Student: The target is a Metanogen output domain-containing protein from Thermofilum pendens, and the binder is a 78-residue minibinder.

Target sequence: MNASFLGSLLKVLYNRLTLTKGQIALASRLLASEVFGPAPESKLTVIDAASKALSYLGLRAEVSIEKGVLTVSLPCPATECVLREICPVPYFVAASVDLLSGVKCYPVQGGNGTVVSLSDGKCTFKLRVYEV

Starting design: QSLMELAERLARLLKKYMGEEEAERLVEKFLKSSEAFRKFMESEEFQEAAKKDRELASVAIDMIEFMEAMEDAGEAQQ

The predicted pose of the binder on its target:
């Protein structure tokens, strides 16, 4: 199953069957649990947890954290980023960080409700991270 | 598992950081507006509390996710 099919299916669910952001967030927590199993005894750092989630997705990304915001930036294929409001990647990464690092986080939304911003072929999303 | 149970937990947790009446008013406001809730969760006041109080952070995130799962999916159509 390729990424084009998944994106098309999500678009149909969003447009015709009322898929919501909260449903994506809940599904992402279930998927992270299925993929990574129970929370590890030795917790990863937020950065390492996010990197592991991105590696599972096959995504090469720049990851940084500053003042409680985790920023993920990656090359964006020109043809497939139509799900800016309900892109599953930020939600899956957030769920994986929660599971693997024990640190609570959630995707930051833009003023128009988007969870991913696009600029010059680059896809960026941010997670609010609640760690000391 | 219900939204009202999460809201009651959130109010109890917020009492540690503000008065009982203020905590209850805020949670009632959040039940009516997920946008207001998200703005509060980004506030410096909430961030400082949530860094020190993992249960507060967890309950708040569970609540906003539950609310957003139940939000007006019918409004997505033009």
């Amino acid at each position: 199953m390729n990424a084009s099919f998944l994106g098309s299916l999500l678009k149909v669910l969003y447009n015709r069957l009322t898929l919501t952001k909260g449903q994506i967030a809940l599904a992402s927590r279930l998927l992270a649990s299925e993929v990574f199993g129970p929370a590890p005894e030795s917790k990863l750092t937020v950065i390492d947890a996010a990197s592991k989630a991105l590696s599972y997705l096959g995504l090469r990304a720049e990851v940084s954290i500053e003042k409680g915001v985790l920023t993920v930036s990656l090359p964006c294929p020109a043809t497939e980023c139509v799900l800016r409001e309900i892109c599953p990647v930020p939600y899956f990464v957030a769920a994986s960080v929660d599971l693997l690092s024990g640190v609570k986080c959630y995707p930051v939304q833009g003023g128009n409700g988007t969870v991913v911003s696009l600029s010059d072929g680059k896809c960026t999303f941010k997670l609010r991270v609640y760690e000391v | 598992q219900s939204l009202m149970e999460l809201a009651e937990r959130l109010a109890r947790l917020l009492k540690k950081y503000m008065g009982e009446e203020e905590a209850e008013r805020l949670v009632e406001k959040f039940l009516k507006s997920s946008e207001a809730f998200r703005k509060f969760m980004e506030s410096e006041e909430f961030q400082e509390a949530a860094k020190k109080d993992r249960e507060l952070a967890s309950v708040a995130i569970d609540m906003i996710e539950f609310m957003e799962a139940m939000e007006d999916a019918g409004e997505a159509q033009q």

How does the binder sit?

Tutor: Its helices 3, 4 and 5 gather around the target's Tyr130, with Arg128 and Lys104 alongside. Helix 5 continues past target Tyr106 and Arg29 toward Thr20 and Gly22. All structures and outcomes here are model predictions, plausible but untested by experiment.

Student: What comes of mutating the binder's methionine 41 to lysine and glutamine 47 to arginine?

Tutor: A large predicted loss, with no reliable pose. In helix 3, Met41's backbone hydrogen-bonds to target Tyr130; in helix 4, Gln47 hydrogen-bonds to target Arg128. Adding positive charges near that arginine may cause repulsion, though neither mutation is tested alone.

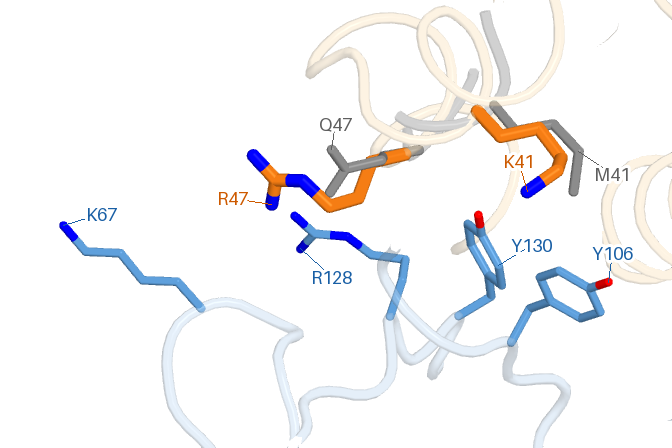
Glutamine 47 to arginine and methionine 41 to lysine near target Arg128 and Tyr130, with old side chains gray, new ones orange and target residues blue. Dashes in these pictures mark polar contacts in a single prediction; the text follows the consensus of the predictions, so the two can differ.

Student: And alanine 50 to methionine with glutamine 77 to tyrosine?

Tutor: This design is a much poorer predicted binder and cannot be placed confidently. Ala50, in helix 4, rests against target Tyr130, while Gln77, in helix 6, has no lasting contact. Methionine may crowd the ring, but either mutation could be responsible.

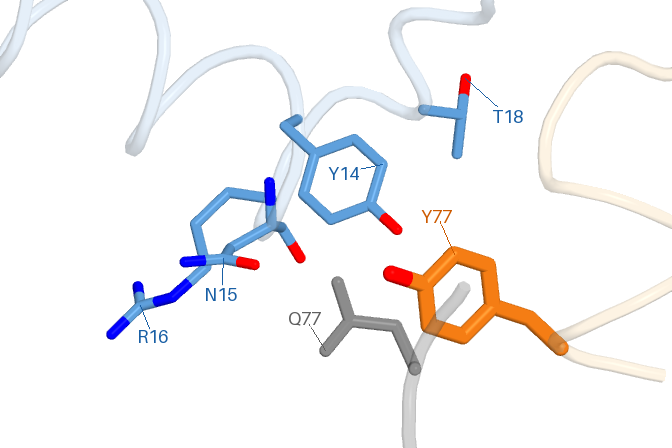
Glutamine 77 to tyrosine, overlaid on the earlier pose, near target Tyr14 and Asn15.

Student: What about methionine 41 to phenylalanine and alanine 69 to asparagine?

Tutor: They are predicted to impair binding. Phe41 meets target Tyr106 but gives up the backbone bond to Tyr130. In helix 5, Asn69 keeps alanine's contact with target Gly22 and hydrogen-bonds to Thr20. Lost packing on target Gln109 and Arg128 may outweigh these additions.

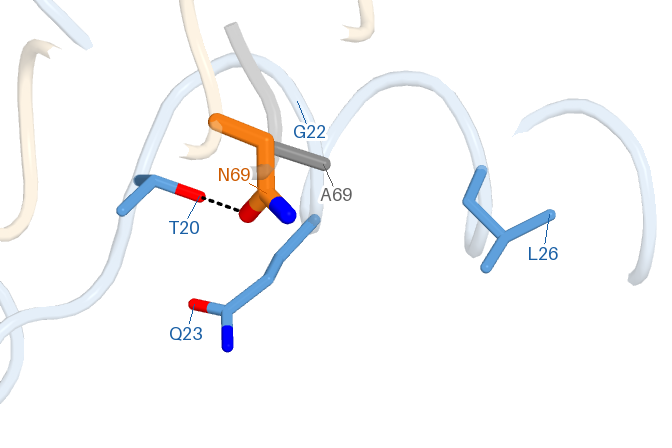
Alanine 69 to asparagine beside target Thr20 and Gly22.

Student: Suppose we take glutamate 65 to tyrosine and alanine 69 to leucine?

Tutor: That is a predicted gain, and it becomes the current lead. In helix 5, Glu65's salt bridge to target Arg29 gives way to a ring lying against Ala25, Arg29, Tyr91 and Tyr106, while the binder's Asp62 takes over the bridge. Leu69 adds contact with target Gln23 and a backbone hydrogen bond to Thr20. Together, they probably bury more surface without sacrificing the charge pairing.

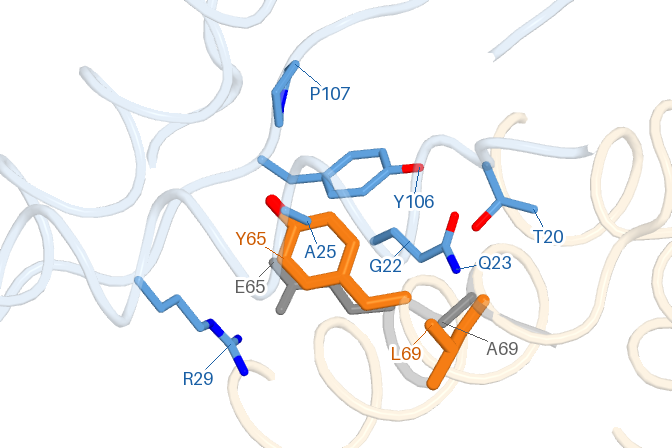
Glutamate 65 to tyrosine and alanine 69 to leucine, facing target Gly22, Gln23, Arg29 and Tyr106.

Student: Then tyrosine 65 to arginine?

Tutor: It is predicted to destabilize the complex severely. Of the ring's partners, only target Arg29 remains, now facing another positive charge. Repulsion and lost packing probably both matter.

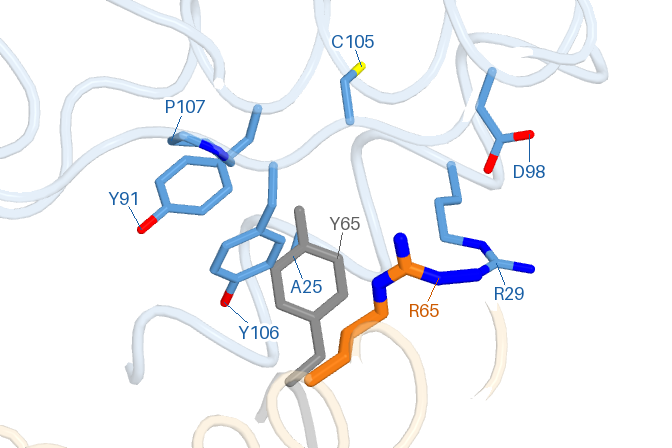
Tyrosine 65 to arginine near target Arg29, Tyr91 and Tyr106.

Student: How does isoleucine 61 to lysine fare?

Tutor: The predicted loss is large, and no dependable pose emerges. Ile61, in helix 5, nestles among target Lys104, Cys105, Tyr106 and Tyr130. Lysine would presumably bury a charge there, beside another lysine.

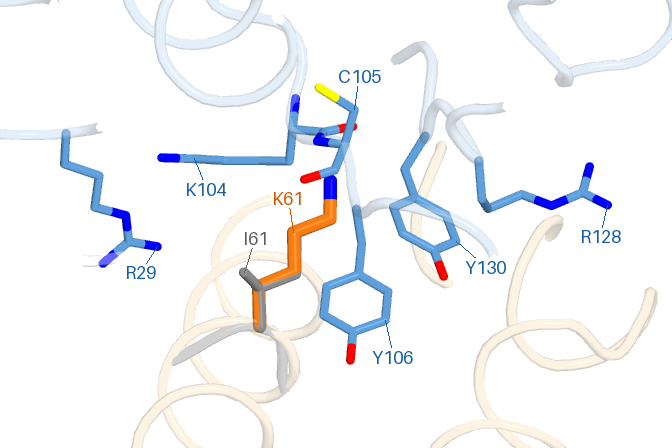
Isoleucine 61 to lysine, overlaid on the earlier pose, near target Lys104, Tyr106 and Tyr130.

Student: And phenylalanine 46 to tryptophan?

Tutor: It is predicted to impair binding greatly, leaving the placement uncertain. Phe46, in helix 4, leans on target Tyr130, and a larger ring may not fit.

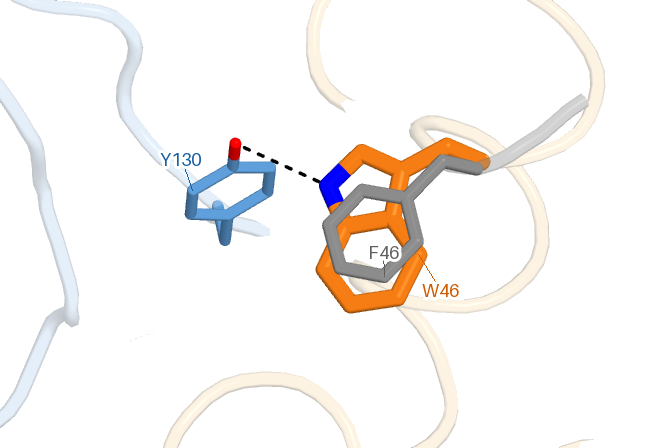
Phenylalanine 46 to tryptophan beside target Tyr130.

Student: What does isoleucine 61 to leucine do?

Tutor: It makes a poorer predicted binder. Leucine keeps target Lys104 and Cys105 but loses Tyr106 and Tyr130, and the salt bridge to Arg29 disappears. The two side chains are equal in size and both hydrophobic, so branching seems to matter.

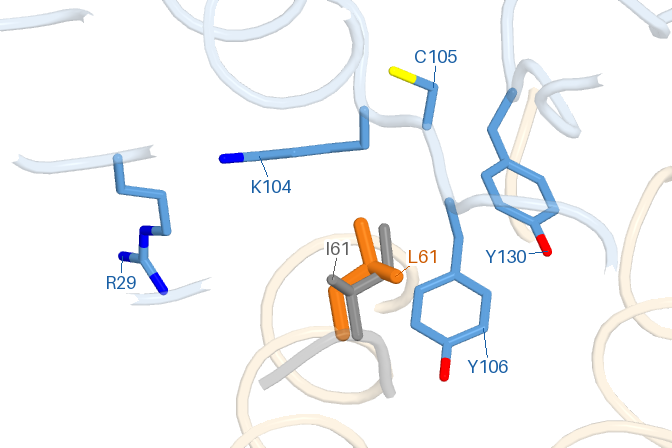
Isoleucine 61 to leucine among target Lys104, Cys105, Tyr106 and Tyr130.

Student: How about glutamate 42 to glutamine with alanine 57 to leucine?

Tutor: The pair brings a large predicted loss. In helix 3, Gln42 still hydrogen-bonds to target Arg128 but cannot form glutamate's salt bridge. In helix 5, Leu57 touches target Lys104 and Tyr130 as alanine does, yet the binder's Ala50 comes off Tyr130. Lost charge, added bulk or both could explain it.

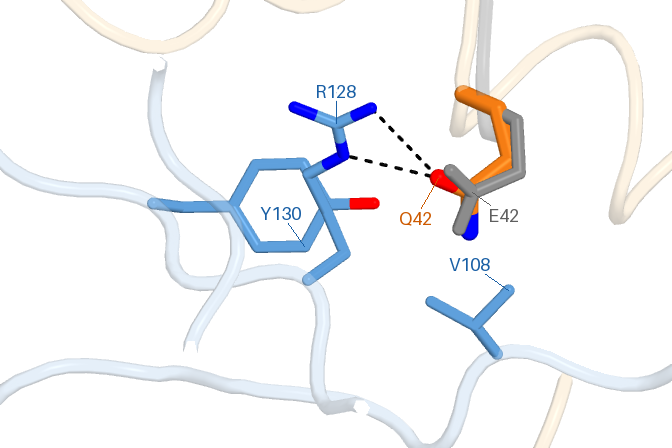
Glutamate 42 to glutamine near target Arg128 and Tyr130.

Student: And tyrosine 17 to histidine with arginine 38 to asparagine?

Tutor: Predicted binding is essentially unchanged, so the current lead stays. Position 17, in helix 1, has no stable target contact either way. In helix 3, Arg38 lies against target Tyr106 and Gln109, which the shorter asparagine only grazes, suggesting this packing is dispensable.

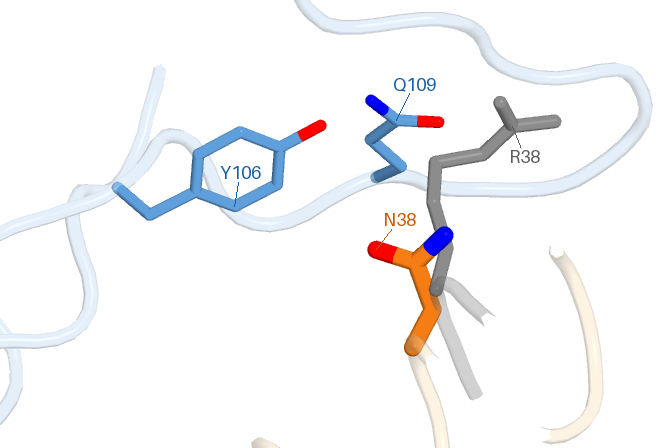
Arginine 38 to asparagine near target Tyr106 and Gln109.

Student: What happens with leucine 3 to phenylalanine and glutamate 35 to lysine?

Tutor: They are predicted to improve binding, and both carry forward. These positions, in helices 1 and 3, make no persistent target contact before or after. Elsewhere, the binder's Glu42 gains a hydrogen bond to target Tyr106 and Gln47 reaches Tyr130, while other Tyr106 contacts lapse. The effect may be indirect; the contacts do not settle it.

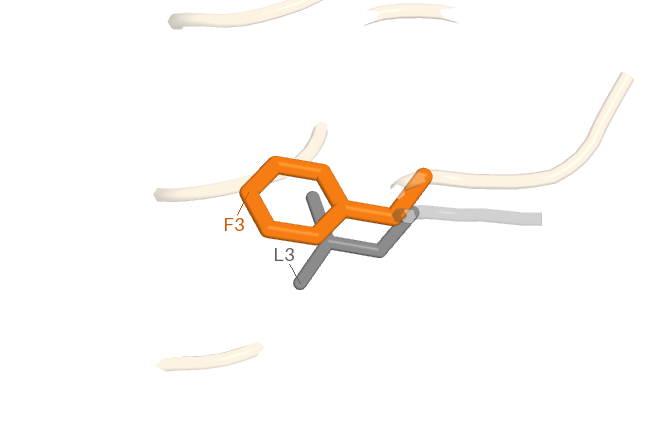
Leucine 3 to phenylalanine, with no target residue close enough to show.

Student: And lysine 32 to arginine?

Tutor: It is about neutral for predicted binding and is not kept. This helix 2 position stays positive and engages the target in neither form.

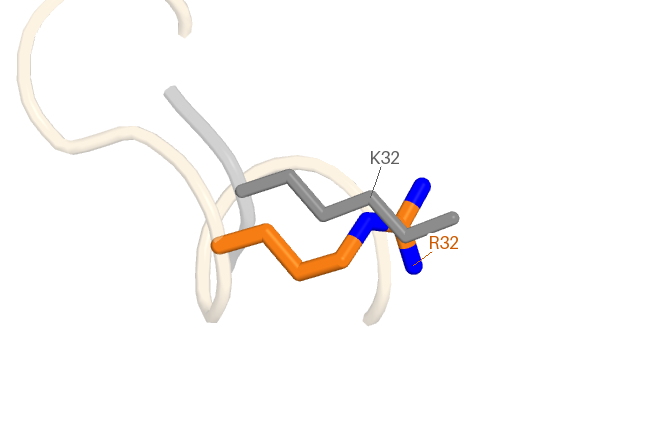
Lysine 32 to arginine, with no target residue nearby.

Student: What of phenylalanine 46 to asparagine with glutamate 75 to aspartate?

Tutor: They are predicted to destabilize the complex strongly. Asn46 trades ring packing on target Tyr130 for a hydrogen bond, and the binder's Met41 and Gln47 lose their hold on that tyrosine. Position 75, in helix 6, has no regular contact either way, so the missing ring is the likelier cause.

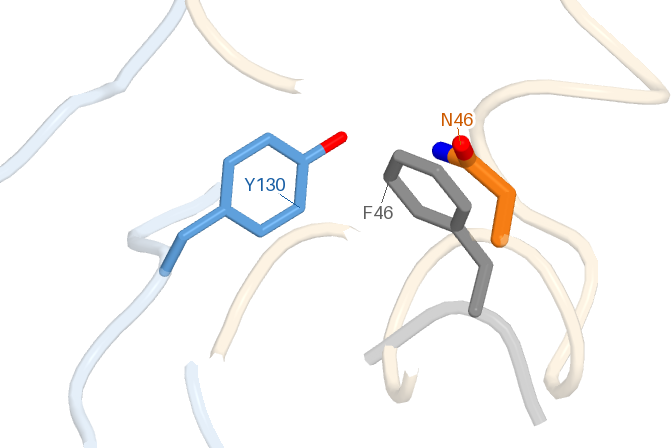
Phenylalanine 46 to asparagine beside target Tyr130.

Student: How does glutamate 42 to arginine turn out?

Tutor: It is a far poorer predicted binder, without a trustworthy pose. Glu42 pairs with target Arg128 and hydrogen-bonds to Tyr106. Reversing its charge probably turns attraction into repulsion, consistent with the loss in the glutamine design.

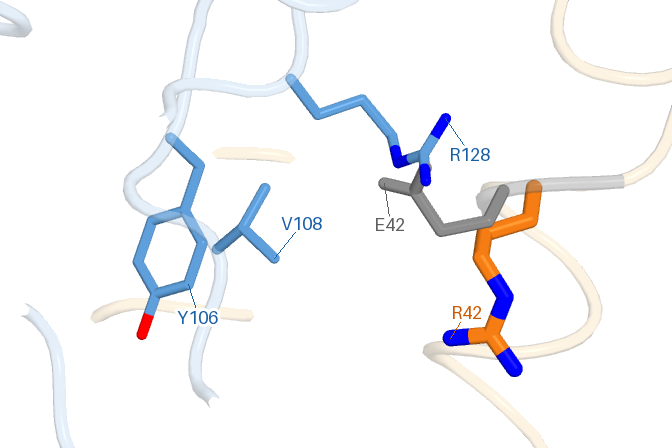
Glutamate 42 to arginine near target Tyr106 and Arg128.

Student: And phenylalanine 46 to tyrosine with serine 58 to aspartate?

Tutor: That gives a large predicted loss. Tyr46 still touches target Tyr130, and Asp58, in helix 5, touches Lys104 as serine does. However, the binder's Met41 and Lys51 lose contact with Tyr130, despite a new salt bridge from Asp62 to target Lys104. The added hydroxyl may disturb a snug fit, though aspartate could also contribute.

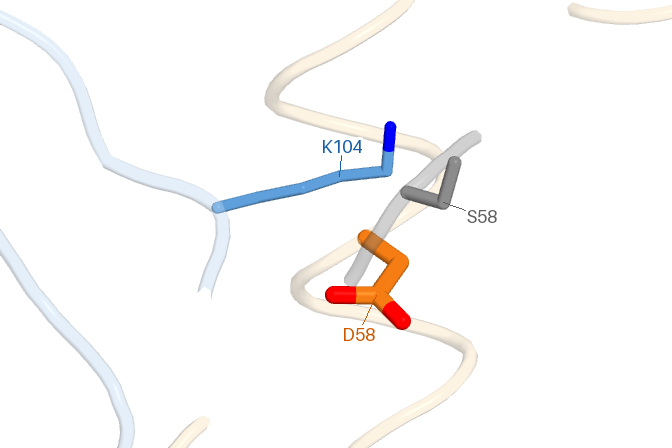
Serine 58 to aspartate beside target Lys104.

Student: What about aspartate 72 to threonine?

Tutor: It is predicted to stabilize the complex and becomes the current lead. Asp72, in the loop after helix 5, touches target Thr20 and Lys21 and hydrogen-bonds to Gly22's backbone. Threonine holds none of these contacts. Instead, the backbones of binder Glu68 and Leu69 bond to target Gly22 and Thr20, and binder Ala73 meets target Tyr14. Removing aspartate may let this stretch settle more closely.

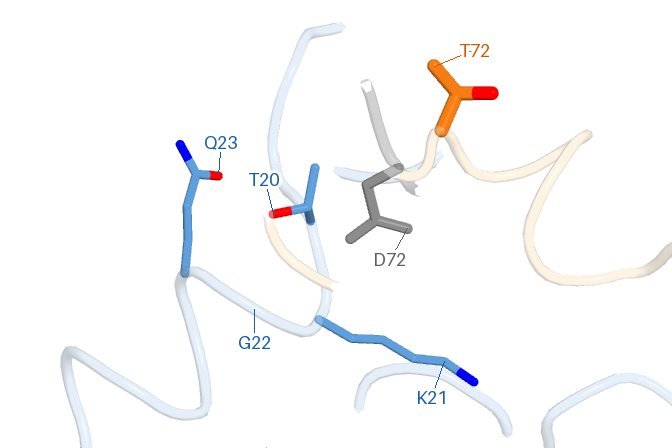
Aspartate 72 to threonine near target Thr20, Lys21 and Gly22.

Student: And arginine 38 to histidine with glutamate 71 to leucine?

Tutor: The result is a predicted loss. His38 keeps arginine's contact with target Gln109 and adds a hydrogen bond, while loop position 71 only brushes target Thr20 in either form. These contacts leave the loss unexplained.

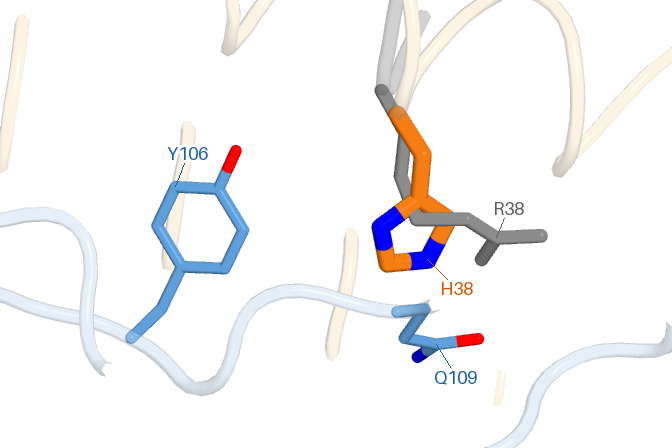
Arginine 38 to histidine near target Tyr106 and Gln109.

Student: Which design comes out best overall?

Tutor: The current lead, a far better predicted binder than the start, with a confidently modelled interface. It carries leucine 3 to phenylalanine, glutamate 35 to lysine, glutamate 65 to tyrosine, alanine 69 to leucine and aspartate 72 to threonine.

Final design: QSFMELAERLARLLKKYMGEEEAERLVEKFLKSSKAFRKFMESEEFQEAAKKDRELASVAIDMIYFMELMETAGEAQQ

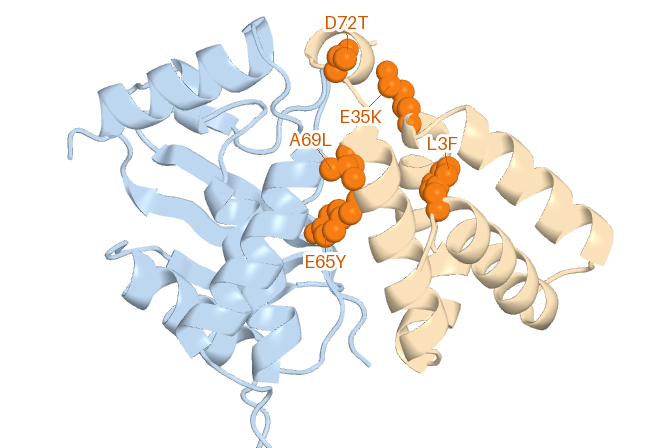
The whole final complex, with the target pale blue, the binder pale orange and side chains that differ from the start as orange spheres.

Student: So what does this target want from a binder?

Tutor: The predictions favor a close, mostly hydrophobic fit around target Tyr130, using the binder's Phe46 and Ile61, with Met41 and small alanines at 50 and 57, although those three are changed only in pairs. They favor acidic partners for the target's arginines: Glu42 for Arg128 and Asp62 for Arg29. Along helix 5, they favor aromatic Tyr65 together with hydrophobic Leu69, followed by neutral threonine at 72, with the binder's backbone bonding to target Thr20 and Gly22.

They disfavor positive charge at binder positions 42, 61 and 65, and possibly 41 and 47, as well as larger or more polar replacements for Phe46. Even leucine at 61 is a predicted loss, so shape appears to count as much as chemistry.